User: One glutamate, on a helix of the target, draws several contacts from a single loop of this binder. The target is the 16S rRNA (guanine(966)-N(2))-methyltransferase RsmD from Bacillaceae, perhaps one domain of it, and the binder is a nanobody. How does that residue shape the interface?
Target sequence: MRVIAGDLKGRYIKTAKGLKTRPTSDKLKEAIFHKIGPFFDGGNCLDLFAGSGSLGIEAISRGVDHTVFIDQSIDAIRTIEQNVTQFNIKNKCEIYRNDAFRALHILSKKNMKFDLVLLDPPYDKINYGKLMKALENVDILNDNCIVYIEHRPDEKLSIRDGIFTIKDEKKINSTTSITILEKRKMGV
Starting nanobody, numbered straight along the chain: EVQLLESGGGLVQPGGSLRLSCAASGRSASNLAYGWFRQAPGKGREFVATISLGGIITYYGDSVKGRFTISRDNSKNTAYLQMNSLRAEDTAVYYCAADPLYSVRGPNESYWEYWGQGTQVTVSS

Advisor: The glutamate is the target's E81. In the starting design, the binder's CDR2 surrounds it: the S52 side chain hydrogen-bonds to it, G54 and I56 reach it through their backbones, and I56 and I57 rest against it. The binder's L53 covers the target's I74 and R97, while L101 in CDR3 sits on the target's I106. The structures here are computed, and so are the effects on binding: plausible, but predictions, not measurements.

User: Start with the two CDR2 glycines beside E81. What does the G54->H, G55->H mutant do?

Advisor: Its predicted binding is weaker, so the starting design remains the reference. G54 gives a backbone hydrogen bond to the target's E81, and G55 lies at the edge of the same residue. With both histidines in place, the model finds no dependable position for either. Two bulky rings replacing residues with no side chain may crowd this spot, though the pair can't be separated.

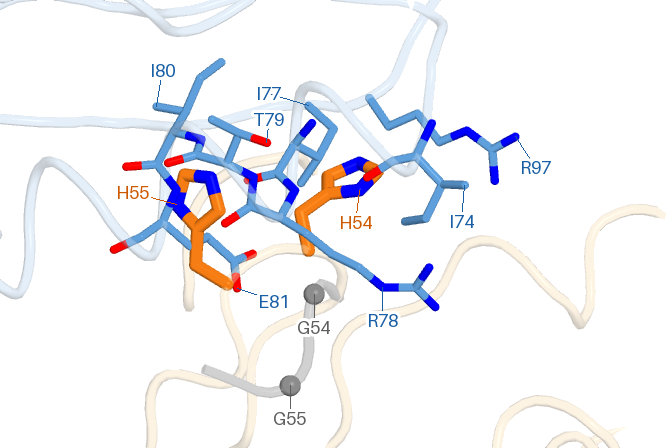
G54->H and G55->H laid onto the earlier design's pose, old side chains gray, new ones orange and target residues blue, including I77, R78 and E81. The close-ups each come from a single predicted structure, whose polar contacts are dashed; a bond that most other predictions lack is treated as absent in the text.

User: Now CDR3, where L101 meets the target's I106. What about L101->R?

Advisor: This substitution is predicted to weaken binding, and the reference stays. L101 makes a greasy contact with I106. Arginine's placement can't be trusted in the model, but a charged side chain is probably a poor partner for an isoleucine.

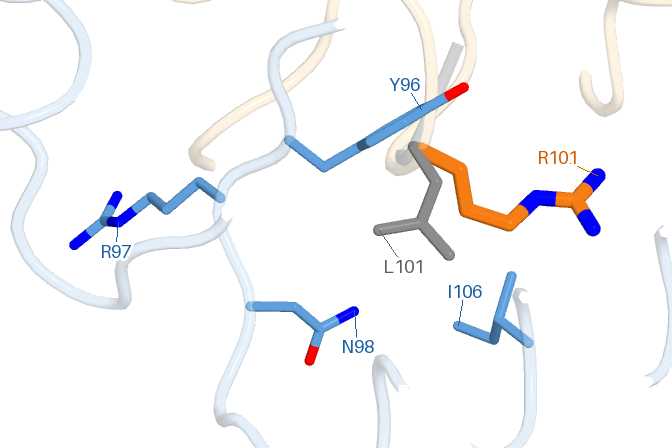
L101->R laid onto the earlier design's pose, near the target's Y96, R97 and I106.

User: Next door, Y102 only grazes the target's Y96. And Y102->H?

Advisor: Predicted binding is about the same, so the reference is unchanged. H102 settles against Y96 more fully than Y102 does, yet that brings no overall gain. One aromatic ring replaces another, which may be why so little shifts.

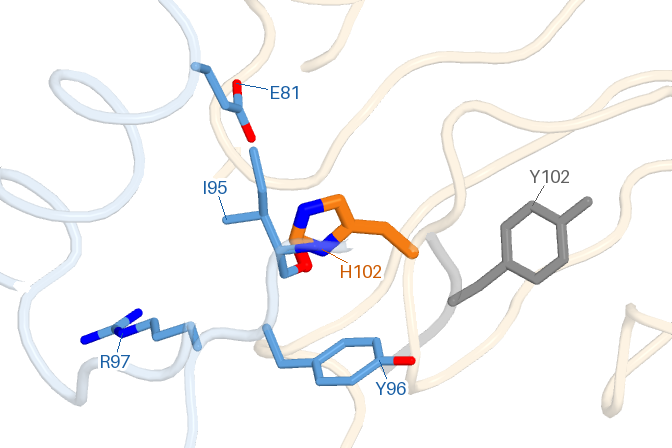
Y102->H beside the target's I95, Y96 and R97.

User: Back to position 101, with a subtler change: L101->I.

Advisor: Predicted binding is stronger, and this mutant becomes the reference. I101 leaves the target's I106 and lies against Y96 and K110 instead, while the binder's L53 loses its contact with the target's I74. Leucine and isoleucine are equally greasy, so the difference probably lies in shape: isoleucine branches closer to the backbone.

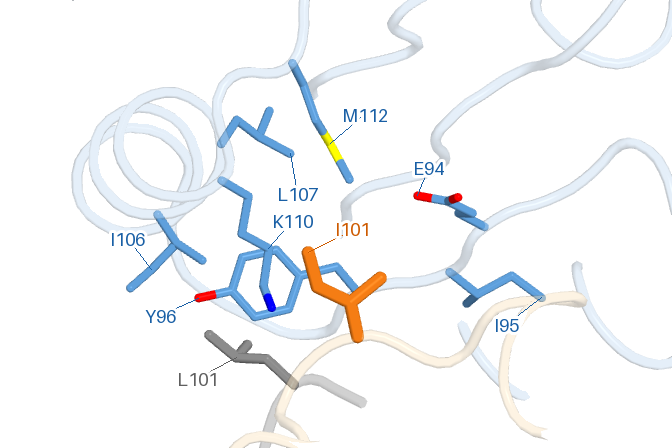
L101->I near the target's Y96, I106 and K110.

User: With I101 kept, consider CDR1. S30 has no steady contact with the target. What does S30->D do?

Advisor: Almost nothing: predicted binding is level with the reference, which stays. D30 comes only to the fringe of the target's R97. Elsewhere, L53 regains I74, but the binder's R105 loses its salt bridge with the target's E94. Those shifts may simply offset each other.

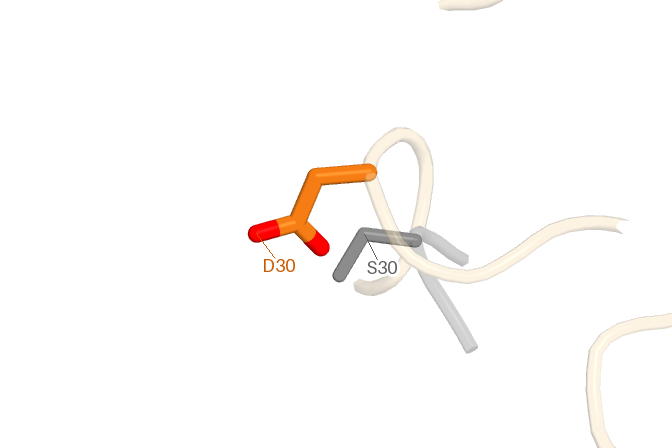
S30->D, with no target residue close enough to be drawn.

User: Three at once: G54->S in CDR2, with Y102->W and V104->A in CDR3.

Advisor: Together they are predicted to strengthen binding, and the triple mutant is the new reference. S54 keeps the backbone hydrogen bond to the target's E81, adds one from its side chain, and touches R78. W102 keeps its backbone pairing with the target's I95 and now covers I95 and K90. A104 still rests on N91 and gains a backbone pairing with C93. G55 gives up its own backbone bond to E81. Tryptophan's larger aromatic surface may help, but nothing here divides the credit among the three.

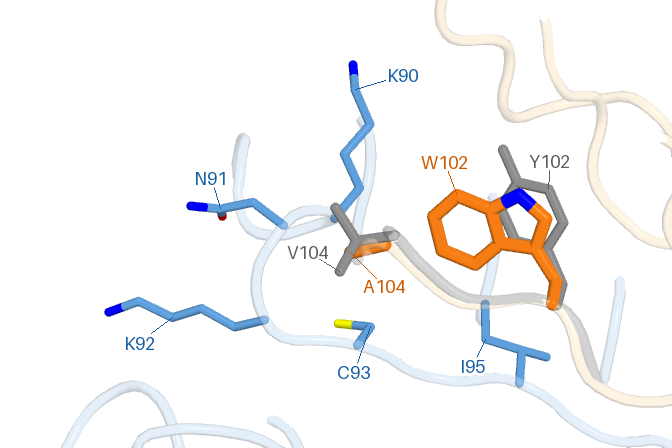
Y102->W and V104->A near the target's K90, N91, C93 and I95.

User: In this reference, N31 hydrogen-bonds to the target's R97, and L53 covers I77, I95 and Y96. What happens with N31->R plus L53->V?

Advisor: Predicted binding is far weaker, and the reference holds. L53 also has a backbone hydrogen bond to E81, and the model can no longer place either changed residue reliably. An arginine at 31 would set positive charge near the target's R97, a likely source of repulsion. The smaller valine may matter too; the pair leaves that open.

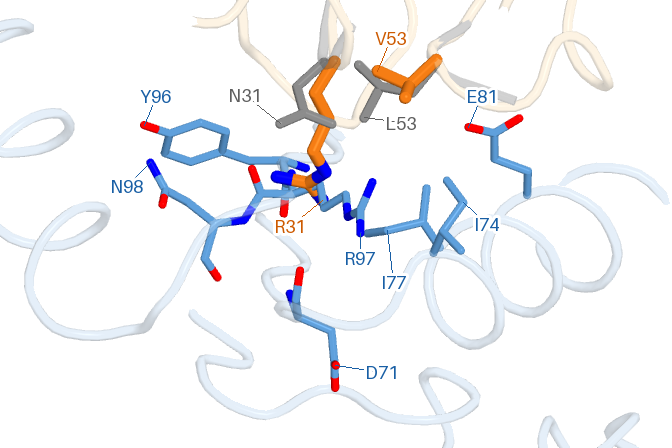
N31->R and L53->V laid onto the earlier design's pose, near the target's I77, E81, Y96 and R97.

User: I56 lies against the target's R78, E81 and Q82. Try I56->H alone.

Advisor: This one substitution is predicted to weaken binding greatly, so the reference is kept. I56 also hydrogen-bonds to E81, but through its backbone, which histidine has as well. The likelier loss is isoleucine's greasy side chain, since histidine is more polar. How H56 would sit remains unclear.

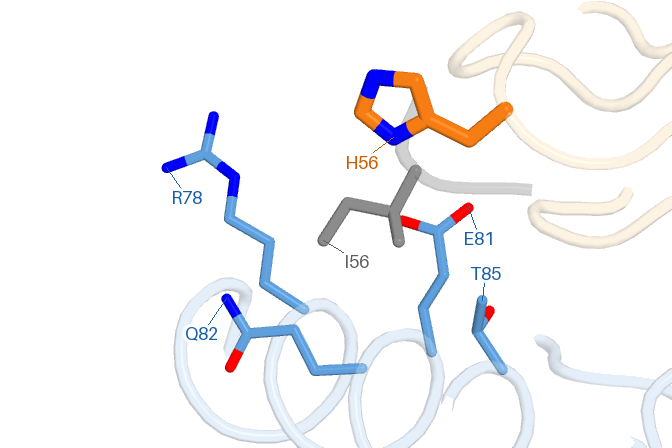
I56->H near the target's R78, E81 and Q82.

User: Another triple: N31->M, S54->R and W102->Y.

Advisor: Predicted binding falls sharply, and the reference stands. The old residues give a hydrogen bond to the target's R97 (N31), contacts with R78 and E81 (S54), and cover over K90 and I95 (W102). None of the replacements gets a trustworthy position. Methionine can't offer the hydrogen bond that N31 makes, which may be part of the cost, but the three effects are entangled.

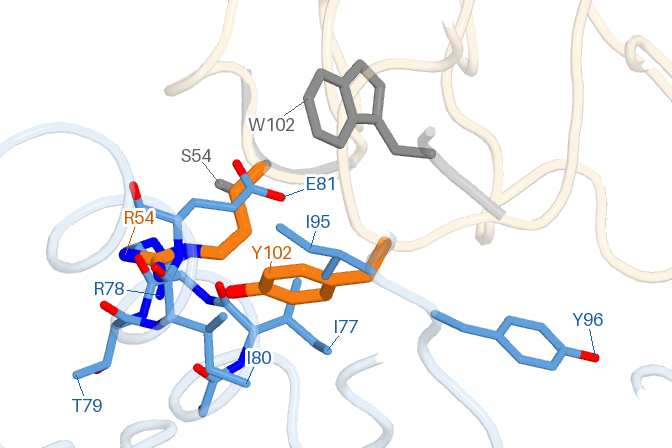
S54->R and W102->Y laid onto the earlier design's pose, near the target's R78, E81, I95 and Y96.

User: N31->L, together with S52->W, where S52 hydrogen-bonds to E81?

Advisor: Much weaker predicted binding again; the reference doesn't change. Two small polar residues, each with a hydrogen bond to the target, give way to larger, greasier ones that the model can't place with confidence. That loss of polarity is a reasonable suspect, with no way to say which position costs more.

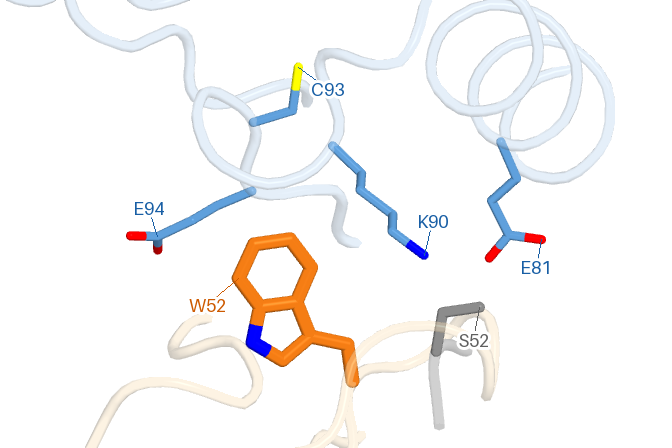
S52->W near the target's E81, K90 and E94.

User: And G55->Q with S103->Y? G55 sits at the margin of E81, while S103 both hydrogen-bonds to and touches the target's E94.

Advisor: The mutant is predicted to bind far less well, leaving the reference as it is. Neither new side chain has a settled place in the model. Both are much bulkier than what they replace, so crowding is a fair guess, for one site or both.

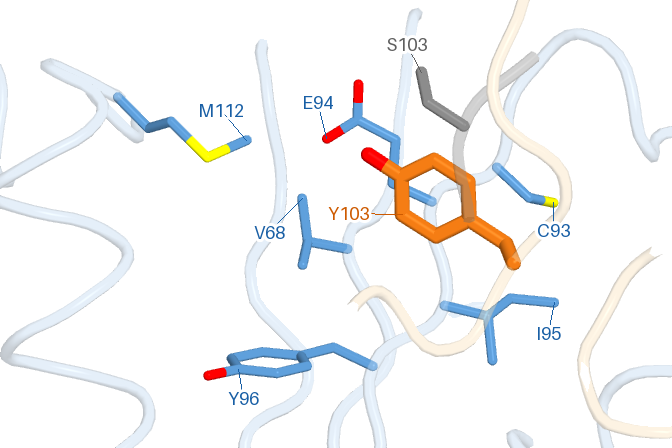
S103->Y laid onto the earlier design's pose, near the target's C93, E94 and Y96.

User: I57 rests on the target's E81 and K90, and A104 on N91. What do I57->S and A104->V do together?

Advisor: They cost a great deal of predicted binding, and the reference remains. Serine is small and polar, so it probably can't replace the surface I57 lays over E81 and K90. A104->V restores the residue the starting design has there, so valine isn't ruled out in every setting. The model is unsure where both residues go.

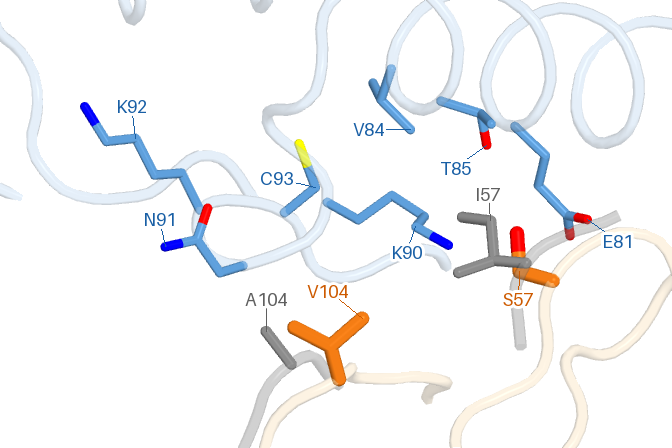
I57->S and A104->V near the target's E81, K90, N91 and C93.

User: A milder-looking pair: L53->M, and T58->V at the edge of the target's K90.

Advisor: Mild in chemistry, but predicted binding is far weaker, and the reference is retained. L53 has the larger role, covering I77, I95 and Y96. Methionine is also greasy and similar in size, so the contacts don't really explain so big a drop, and the model offers no reliable arrangement to examine.

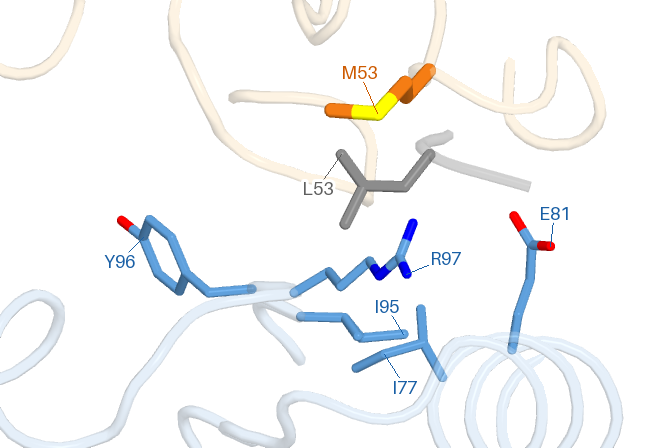
L53->M near the target's I77, E81, I95 and Y96.

User: D99 forms a salt bridge with the target's K110, which I101 also touches. What about D99->I with I101->L?

Advisor: Predicted binding is much weaker, so the reference stays put. Isoleucine has no charge to pair with K110, a probable loss. I101->L also reverses a substitution that helps when made alone in the starting design. The shares can't be split, and neither residue is placed convincingly.

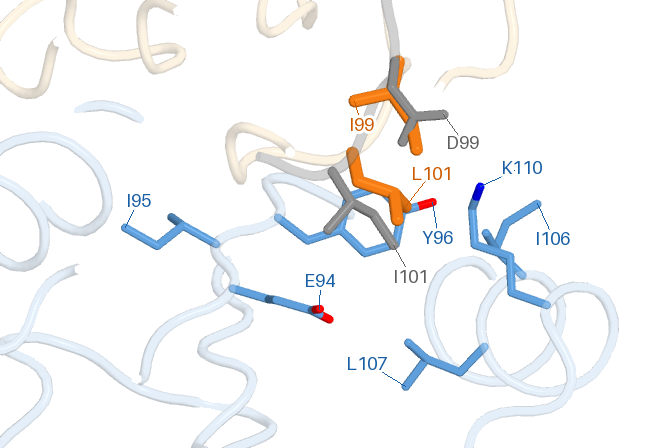
D99->I and I101->L laid onto the earlier design's pose, near the target's Y96, I106 and K110.

User: S30->D once more, now joined by P107->R in CDR3. Neither S30 nor P107 has a steady contact with the target.

Advisor: This pair is predicted to strengthen binding, and it becomes the reference. The contacts don't say why: D30 and R107 touch nothing steadily either, and W102 even gives up its contact with the target's K90. S30->D alone makes no real difference in an earlier reference, but that doesn't prove P107->R is responsible here.

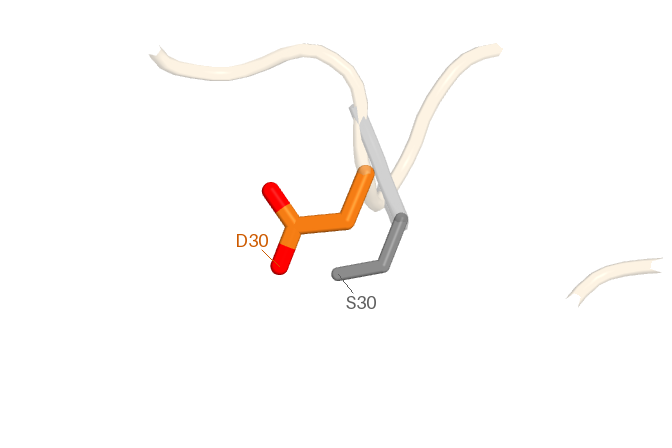
S30->D, with no target residue close enough to be drawn.

User: Then S52->D with R105->L. S52 hydrogen-bonds to E81; R105 pairs with E94 and lies on the target's H66.

Advisor: Predicted binding is far weaker, and the reference is unchanged. Charge is the likely trouble: D52 would bring a negative group towards E81, and L105 can't form a salt bridge with E94. Neither position is tested alone, and the model can't fix either new side chain.

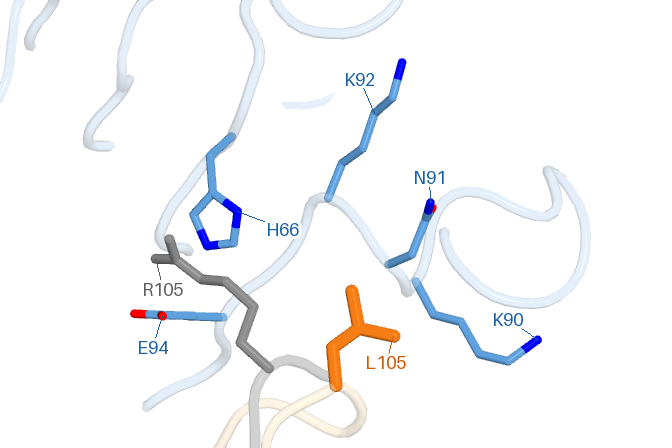
R105->L laid onto the earlier design's pose, near the target's H66, N91 and E94.

User: Which design is best overall, and how does it differ from the start?

Advisor: The S30->D, P107->R mutant is the best, and it also carries G54->S, L101->I, Y102->W and V104->A. Its predicted binding is far stronger than the starting design's, though its modelled interface earns only moderate confidence.
Final design: EVQLLESGGGLVQPGGSLRLSCAASGRSADNLAYGWFRQAPGKGREFVATISLSGIITYYGDSVKGRFTISRDNSKNTAYLQMNSLRAEDTAVYYCAADPIWSARGRNESYWEYWGQGTQVTVSS

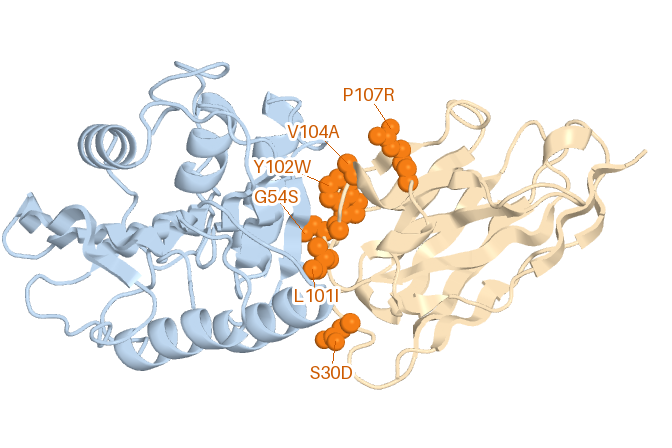
The whole final complex, target pale blue and binder pale orange, with the side chains that differ from the start as orange spheres.

User: So what does this target want from a binder?

Advisor: The predictions favor a CDR2 that closes around E81, with a small polar S52 and backbone hydrogen bonds from L53, S54 and I56. They favor greasy side chains at 53, 56 and 57, over I77, I95, Y96, R78, Q82 and K90. The case is clearest at 56, where histidine alone is costly; at 53, even valine and methionine fare badly, though always with a partner.

In CDR3, they favor isoleucine at 101, against Y96 and K110; arginine there is worse on its own. An aromatic residue suits 102, beside I95, with tryptophan present in the best design. Charges should complement the target's: D99 with K110, R105 with E94, E113 with K109. A small S103 also serves E94, and N31 serves R97.

What to avoid is bulk at 54 and 55, greasy or positively charged replacements at 31, and an acid at 52 facing E81. Those warnings come from combined substitutions, so each is a lean, not a rule. The gain with D30 and R107 has no explanation in the contacts.